The starting design is an antibody Fv modelled against the addiction module toxin RelE from Campylobacterota.

Target: MKWKINYYHNQNNKSPVKEWLETVGHEPKAEIFKIFEMLSTYGVELGLPFVRPIENKLYEVRAKDKSGIYRVLYFAYKEKTFVMLHGFQKKTQTTPRKEIEVALKRMKEVQNG

Starting design: VH: QVQLQESGPGLVKPSETLSLTCTVSGFSIDTFVIHWVRQAPGKGLEWLGVIDSQGNTYYNTPFTSRLTISVDTSKNQFSLKLSSVTAADTAVYYCARIYFNAFAHWGQGTLVTVSS VL: EIVLTQSPDFQSVTPKEKVTITCRASQSVGMNVHWYQQKPDQSPKLLIKHRNELVSGIPSRFSGSGSGTDFTLTINSLEAEDAATYYCQQMYDLPLTFGQGTKLEIK

Modelled complex:
Amino acid sequence: MKWKINYYHNQNNKSPVKEWLETVGHEPKAEIFKIFEMLSTYGVELGLPFVRPIENKLYEVRAKDKSGIYRVLYFAYKEKTFVMLHGFQKKTQTTPRKEIEVALKRMKEVQNG
Amino acid sequence: QVQLQESGPGLVKPSETLSLTCTVSGFSIDTFVIHWVRQAPGKGLEWLGVIDSQGNTYYNTPFTSRLTISVDTSKNQFSLKLSSVTAADTAVYYCARIYFNAFAHWGQGTLVTVSS
Amino acid sequence: EIVLTQSPDFQSVTPKEKVTITCRASQSVGMNVHWYQQKPDQSPKLLIKHRNELVSGIPSRFSGSGSGTDFTLTINSLEAEDAATYYCQQMYDLPLTFGQGTKLEIK
């Protein structure tokens, strides 16, 4: 019933999203992890305002506080597992297309590995 | 298998409070998120709000002053109250769950008529 | 709030014809449009999610396409049981909104 939260790891066994989370301030990091706990509890039933679908399989965690707007891109993998692919702070109204492309590439690596 | 069933009074007088329940059979609702949607006769679908099993809610803006959505995990029930009703609140009321961000599971709906 | 406008509101259709229903959003919703079928006195039934993903158990004569603001539901060869009202719905932003519906009747 409870979903697992895993992090993407590259070929060097490093997790860019986990490392990015270590650089995030205490308050916004707490907001992000609160939503991770909600994902673990409610799984694919969790929706707006906490998460939003981006492209069919790709979703975003939506965290915000006075320091800014934070996003973590993820997807649902087999065996009730969410894989966190890419985190970033949104600094402009313009896009995250390049951020989405990073997540899509990592998602393909996880699905193919 | 999980089933959702709405129940309510059928008829409510204007200015009174409409009260409905959504009963979940078979499983504990500890991991459930329930949405409420209504449909006036001959009209389209209108989203009212959402609640999780911890009682966190989000309401559609026009309803924030009149709508209360709640949960009682000991009864495996979600509830909706809409105060100060008018004829415009006559509708079939549904509870529903999303799955991968789409409404995949709906109750059968219950009609509430607001009439003198 | 995001308004979804469907076209047509109503269409009378001969069996085996191709039917196209459009849904236009008042702002971009990416790929986050779903389609539902509702028969009289029944709950809505999910047909297509995320603009073009056919739900398991739904006949392959149903298909969807679109992105941004313009979306289409197609029934390639209408069957008698497809007489129903069809709704598009966006899950891009709160409040969640539905199109006004398209009613299909059989001639």

Binder residues are marked HC (heavy chain) or LC (light chain), unmarked residues are the target's, and numbering is sequential along each chain. HC V33, HC D52, HC S53 and HC Q54 surround the helix residue Y42. HC R97 forms a salt bridge with E45, and HC F100 shares a backbone hydrogen bond with V44. The light chain covers L48, P49, R52, P53 and E55. All structures and effects on binding here are computed predictions, not measurements.

Problem: HC D30->N, HC D52->G, HC F100->L and LC E53->D alter packing on Y42, V44 and A76, plus some glancing contacts. Does this design bind less well than its parent, the starting design?

Solution: Yes, it is predicted to bind less well. HC L100 keeps V44 but loses A76 and Y59. Y42 gains HC N56 but loses the HC S53 hydrogen bond and most contact with HC G52. Smaller side chains may leave gaps.

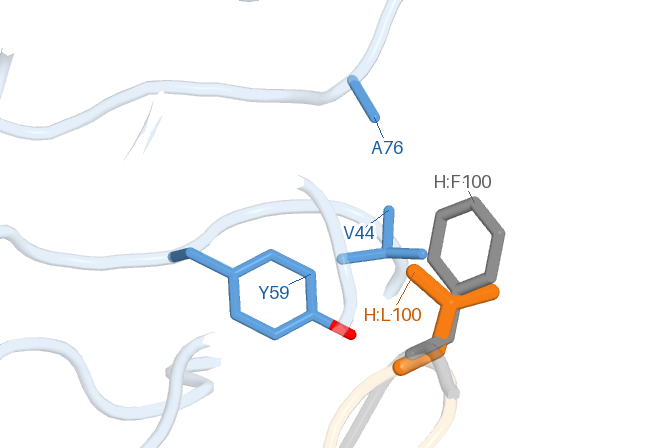
HC F100->L beside V44, Y59 and A76, with the old side chain gray, the new orange and target residues blue. The close-ups each come from a single predicted structure, whose polar contacts are dashed; the description keeps to bonds found in a majority of the models.

Problem: HC T31 rests on T41, and HC S53 hydrogen-bonds to Y42. Is HC T31->S with HC S53->G beneficial, detrimental or neutral?

Solution: Beneficial in the prediction, and this design becomes the parent. HC S31 only grazes T41 and Y42, while HC G53 bonds to Y42 through its backbone. Less bulk may help these loops settle against the helix.

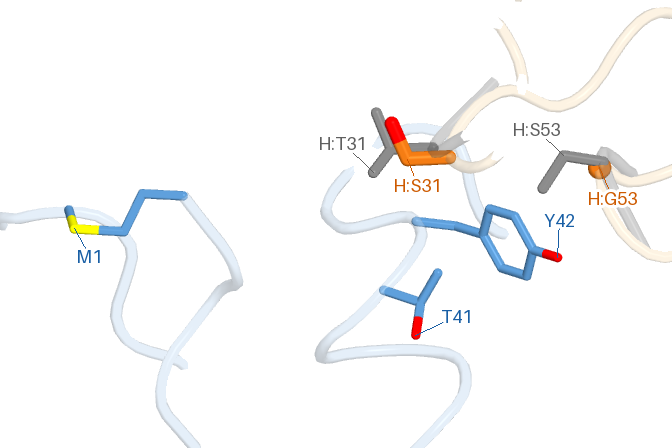
HC T31->S and HC S53->G near T41 and Y42.

Problem: HC V33->T, HC Y99->M, LC Y92->S and LC L96->I replace residues touching Y42, V44, R52 and, faintly, L48. Does binding go down?

Solution: Yes, predicted binding drops sharply. No reliable pose emerges, so contacts cannot explain the loss.

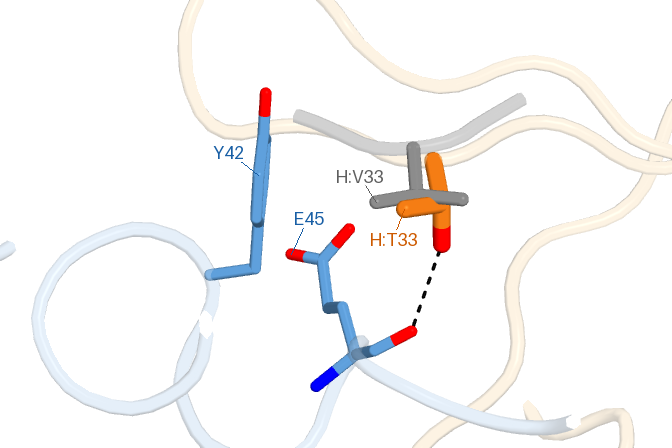
HC V33->T near Y42 and E45.

Problem: The HC Q54 backbone bonds to Y42, and HC Y99 lies against V44. True or false: HC Q54->L with HC Y99->I loosens binding.

Solution: True; modelled binding is much weaker. HC L54 loses the hydrogen bond, and HC I99 meets E45 instead of V44. The looser hold on Y42 may contribute, though neither replacement is tested alone.

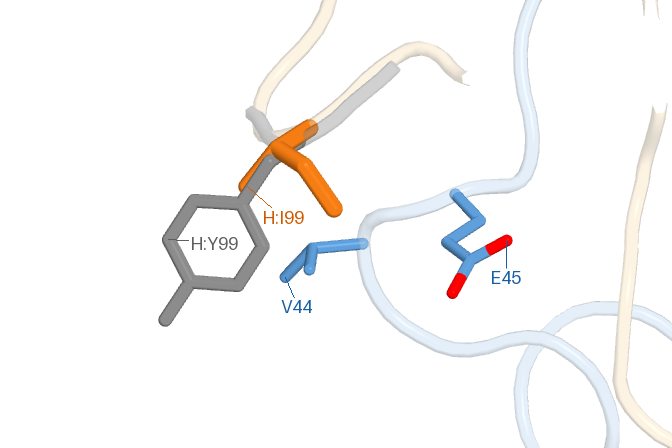
HC Y99->I beside V44 and E45.

Problem: HC V33->Y, HC F100->Y, HC N101->H and LC E53->A change residues that meet Y42, V44, A76, P53 and, marginally, N56. Do they make the binder less effective?

Solution: Yes, it is expected to be far less effective. Its placement is uncertain, so crowding by HC Y33 is only a guess.

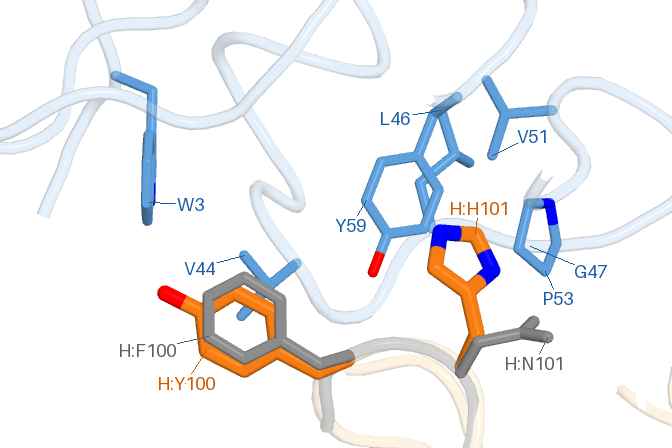
HC N101->H and HC F100->Y near V44, P53 and Y59.

Problem: HC G53->A, HC I98->L, HC F100->L and LC Y92->E alter partners of Y42, E45, V44, A76 and R52. Does this design bind less well than the parent?

Solution: Yes, far less well, by prediction. LC E92 makes a salt bridge with R52 and HC L100 trades A76 for Y59, but the pose moves and Y42 loses two backbone hydrogen bonds. Those losses probably outweigh the new charge pair.

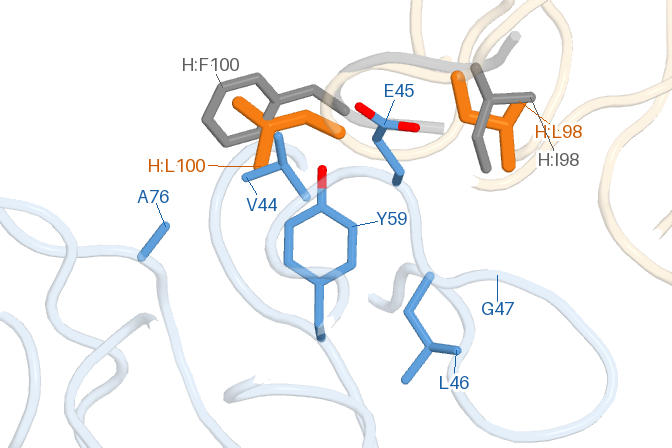
HC F100->L and HC I98->L near V44, E45, Y59 and A76.

Problem: HC V33 contacts Y42, and LC L94 covers L48 and P49. Choose a label for HC V33->T with LC L94->M: beneficial, detrimental or neutral.

Solution: Strongly detrimental, as computed, with no dependable pose. Both designs containing HC T33 fare badly, perhaps because a hydroxyl suits this spot poorly, but both carry other replacements.

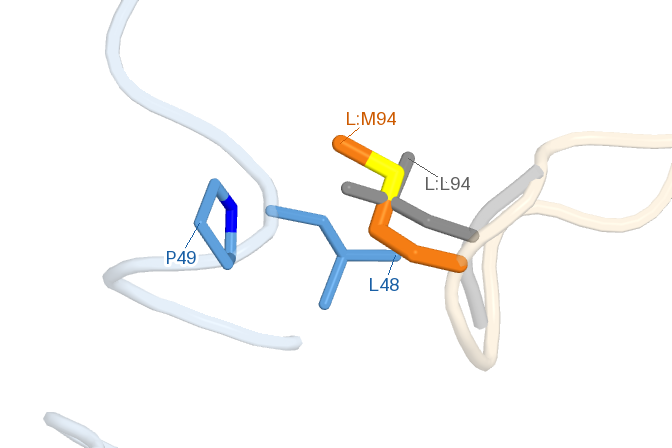
LC L94->M beside L48 and P49.

Problem: HC V33 sits against Y42, and LC L96 skims L48. If we introduce HC V33->A and LC L96->D, does binding go down?

Solution: Yes, predicted binding falls steeply, and the binder cannot be placed with confidence. Alanine may leave a cavity, and aspartate may put charge near hydrophobic L48.

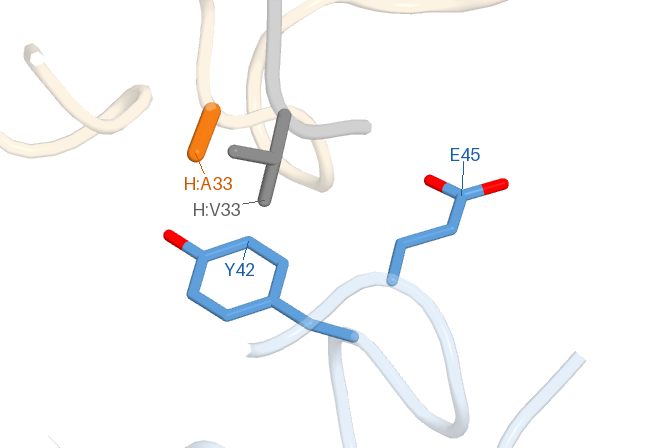
HC V33->A near Y42 and E45.

Problem: HC S31->F, HC Q54->Y, HC Y99->P and LC L94->K replace neighbours of T41, Y42, V44, L48 and P49. True or false: this design binds less tightly.

Solution: True, by a wide predicted margin. No trustworthy pose shows why, though proline could distort its loop and lysine is an unlikely match for a nonpolar patch.

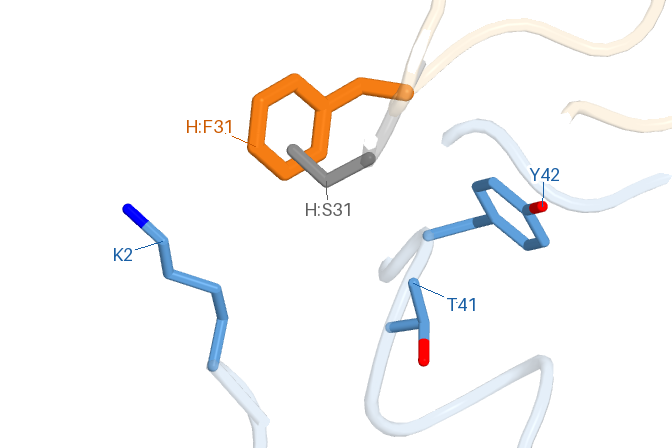
HC S31->F near T41 and Y42.

Problem: HC N101 touches P53 and LC Y92 holds R52, while LC H50 brushes N56 and Y59, and LC M91 brushes L48 and P53. Do HC N101->W, LC H50->Y, LC M91->Y and LC Y92->W make the binder less effective?

Solution: No, it is predicted to be about equally effective, and the parent stays. HC W101 spreads across G47, V51, R52, P53 and Y59, and the other new rings add contacts with K57, L48 and I54. Losses at E45, P49 and the P53 backbone may cancel these gains.

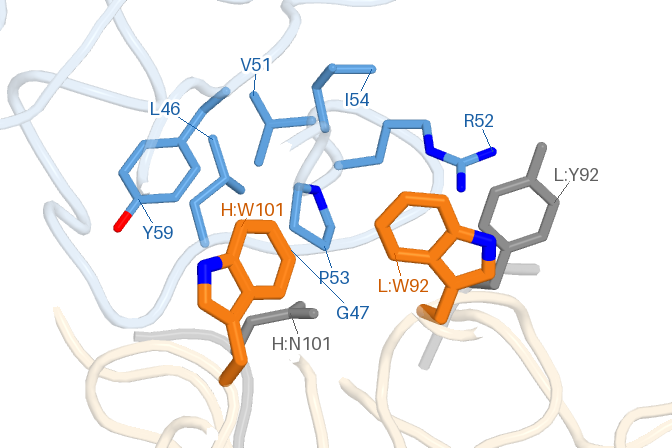
HC N101->W and LC Y92->W near V51, R52, P53, I54 and Y59.

Problem: HC D52->S and HC Q54->G change partners of Y42, while HC I98->D and HC N101->P change those of E45 and P53. Does the combined design bind less well?

Solution: Yes, computed binding is far weaker, and the pose is unresolved. Repulsion between HC D98 and E45 is one possible cause.

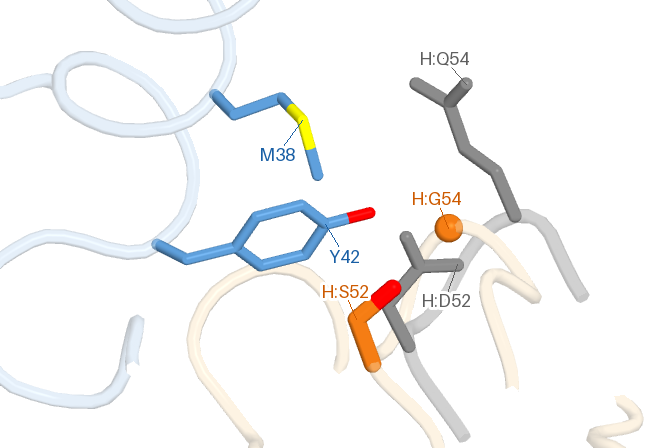
HC D52->S and HC Q54->G, laid onto the parent's pose, near M38 and Y42.

Problem: HC F100 contacts V44 and A76, and LC M91 grazes L48 and P53. Is HC F100->Y with LC M91->L beneficial, detrimental or neutral?

Solution: Detrimental, in the model. HC Y100 retains V44 but loses A76, LC L91 stays peripheral, and HC Y99 takes over E45 packing from HC I98. The added hydroxyl may fit poorly near nonpolar A76.

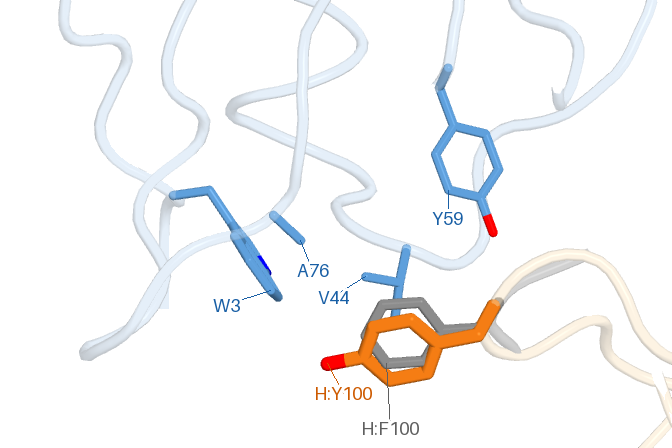
HC F100->Y near V44, Y59 and A76.

Problem: HC D52 leans on Y42, and HC N101 on P53. With HC D52->L and HC N101->L, does binding go down?

Solution: No, predicted binding rises greatly, making this the new parent. HC L52 keeps Y42, and HC L101 reaches G47, P53 and Y59. HC Q54 gains packing against Y42, and HC Y58 against P49 and F50, although HC G53 loses its hydrogen bond. Leucines probably suit these largely nonpolar surfaces better than polar groups that must shed water.

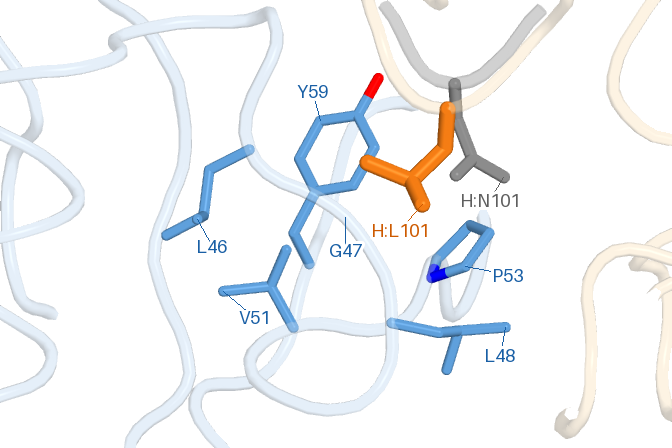
HC N101->L near G47, V51, P53 and Y59.

Problem: HC D30 skims T41 and Y42, while HC Q54 both bonds to and rests on Y42. True or false: HC D30->S with HC Q54->K weakens binding.

Solution: False; expected binding is roughly equal, and the parent is kept. HC S30 remains marginal. HC K54 gives up packing but retains the backbone hydrogen bond, which may matter more.

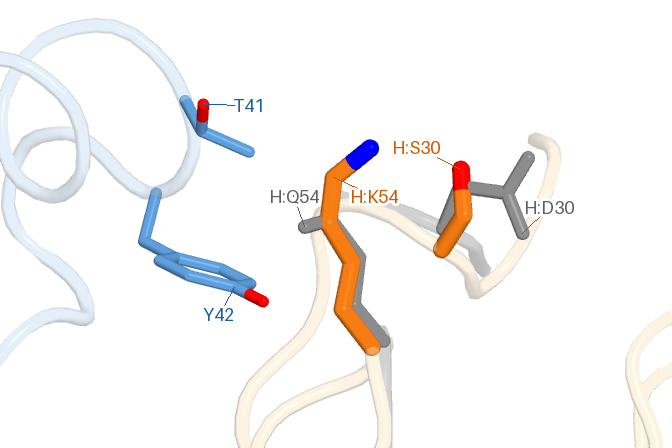
HC Q54->K and HC D30->S near T41 and Y42.

Problem: HC F32 brushes Y42 and E45, HC N56 has no stable partner, HC Y99 meets V44, and LC N32 bonds to the P53 backbone. Do HC F32->M, HC N56->Q, HC Y99->F and LC N32->A make the binder less effective?

Solution: No, it is predicted to be more effective, and all four carry forward. HC F99 lies against E45, HC Q56 grazes M38 and F50, HC M32 stays peripheral, and LC A32 loses the hydrogen bond. These contacts do not readily explain the gain.

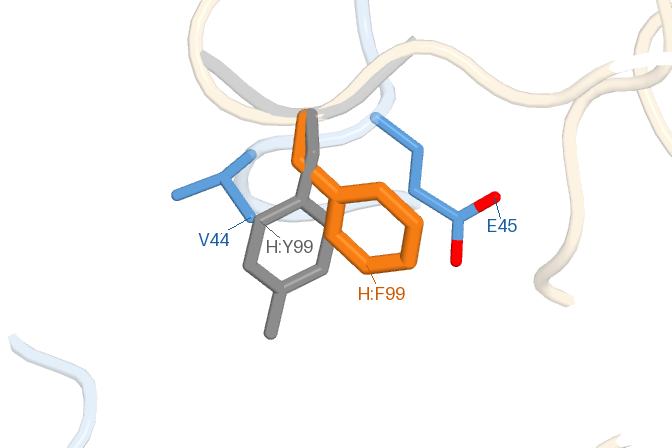
HC Y99->F beside V44 and E45.

Problem: HC L52 contacts Y42 and LC L94 covers L48 and P49, while LC A32 skims P53, and LC D93 skims L48 and R52. Does a design with HC L52->I, LC A32->F, LC D93->S and LC L94->H bind less well?

Solution: Yes, modelled binding is much poorer. HC I52 adds F50, and LC F32 settles on P53 and I54. However, HC Q54 releases Y42, HC L101 loses V51 and LC H94 misses P49, suggesting that the new contacts displace more useful ones.

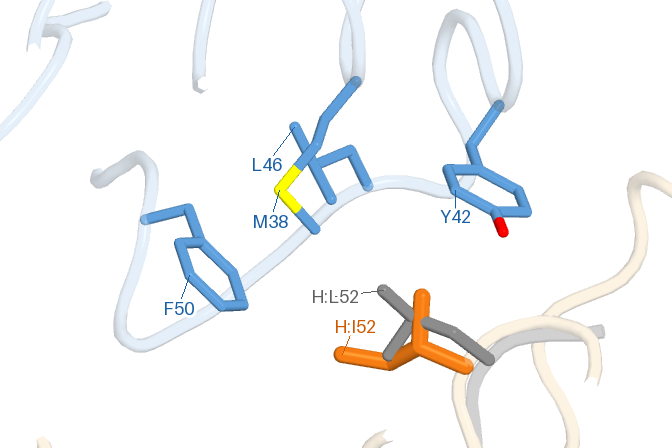
HC L52->I near M38, Y42, L46 and F50.

The best design, predicted to bind far better than the start, combines HC T31->S, HC F32->M, HC D52->L, HC S53->G, HC N56->Q, HC Y99->F, HC N101->L and LC N32->A.

Final design: VH: QVQLQESGPGLVKPSETLSLTCTVSGFSIDSMVIHWVRQAPGKGLEWLGVILGQGQTYYNTPFTSRLTISVDTSKNQFSLKLSSVTAADTAVYYCARIFFLAFAHWGQGTLVTVSS VL: EIVLTQSPDFQSVTPKEKVTITCRASQSVGMAVHWYQQKPDQSPKLLIKHRNELVSGIPSRFSGSGSGTDFTLTINSLEAEDAATYYCQQMYDLPLTFGQGTKLEIK

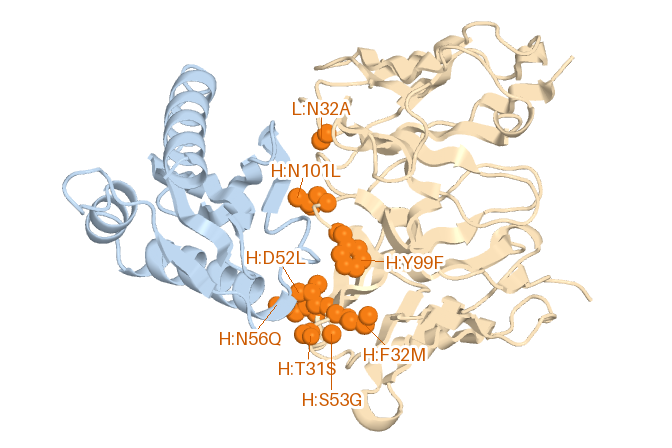
The final complex, with the target pale blue, the binder pale orange and side chains that differ from the start as orange spheres.

The predictions favor nonpolar packing around a few polar anchors: the HC R97 salt bridge to E45, and backbone hydrogen bonds from HC Q54 to Y42, HC F100 to V44 and LC Y92 to R52. The largest gain pairs HC L52 against Y42 with HC L101 against G47, P53 and Y59. Also favored are small residues at HC 31 and HC 53, valine at HC 33, an aromatic ring at HC 99, phenylalanine at HC 100 reaching A76, and leucine at LC 94 over L48 and P49.

The predictions argue against loosening the hold on Y42, placing acid beside E45 or charge beside L48, and adding bulk at the cost of existing contacts. Because every design changes several residues together, each single-position preference remains an inference.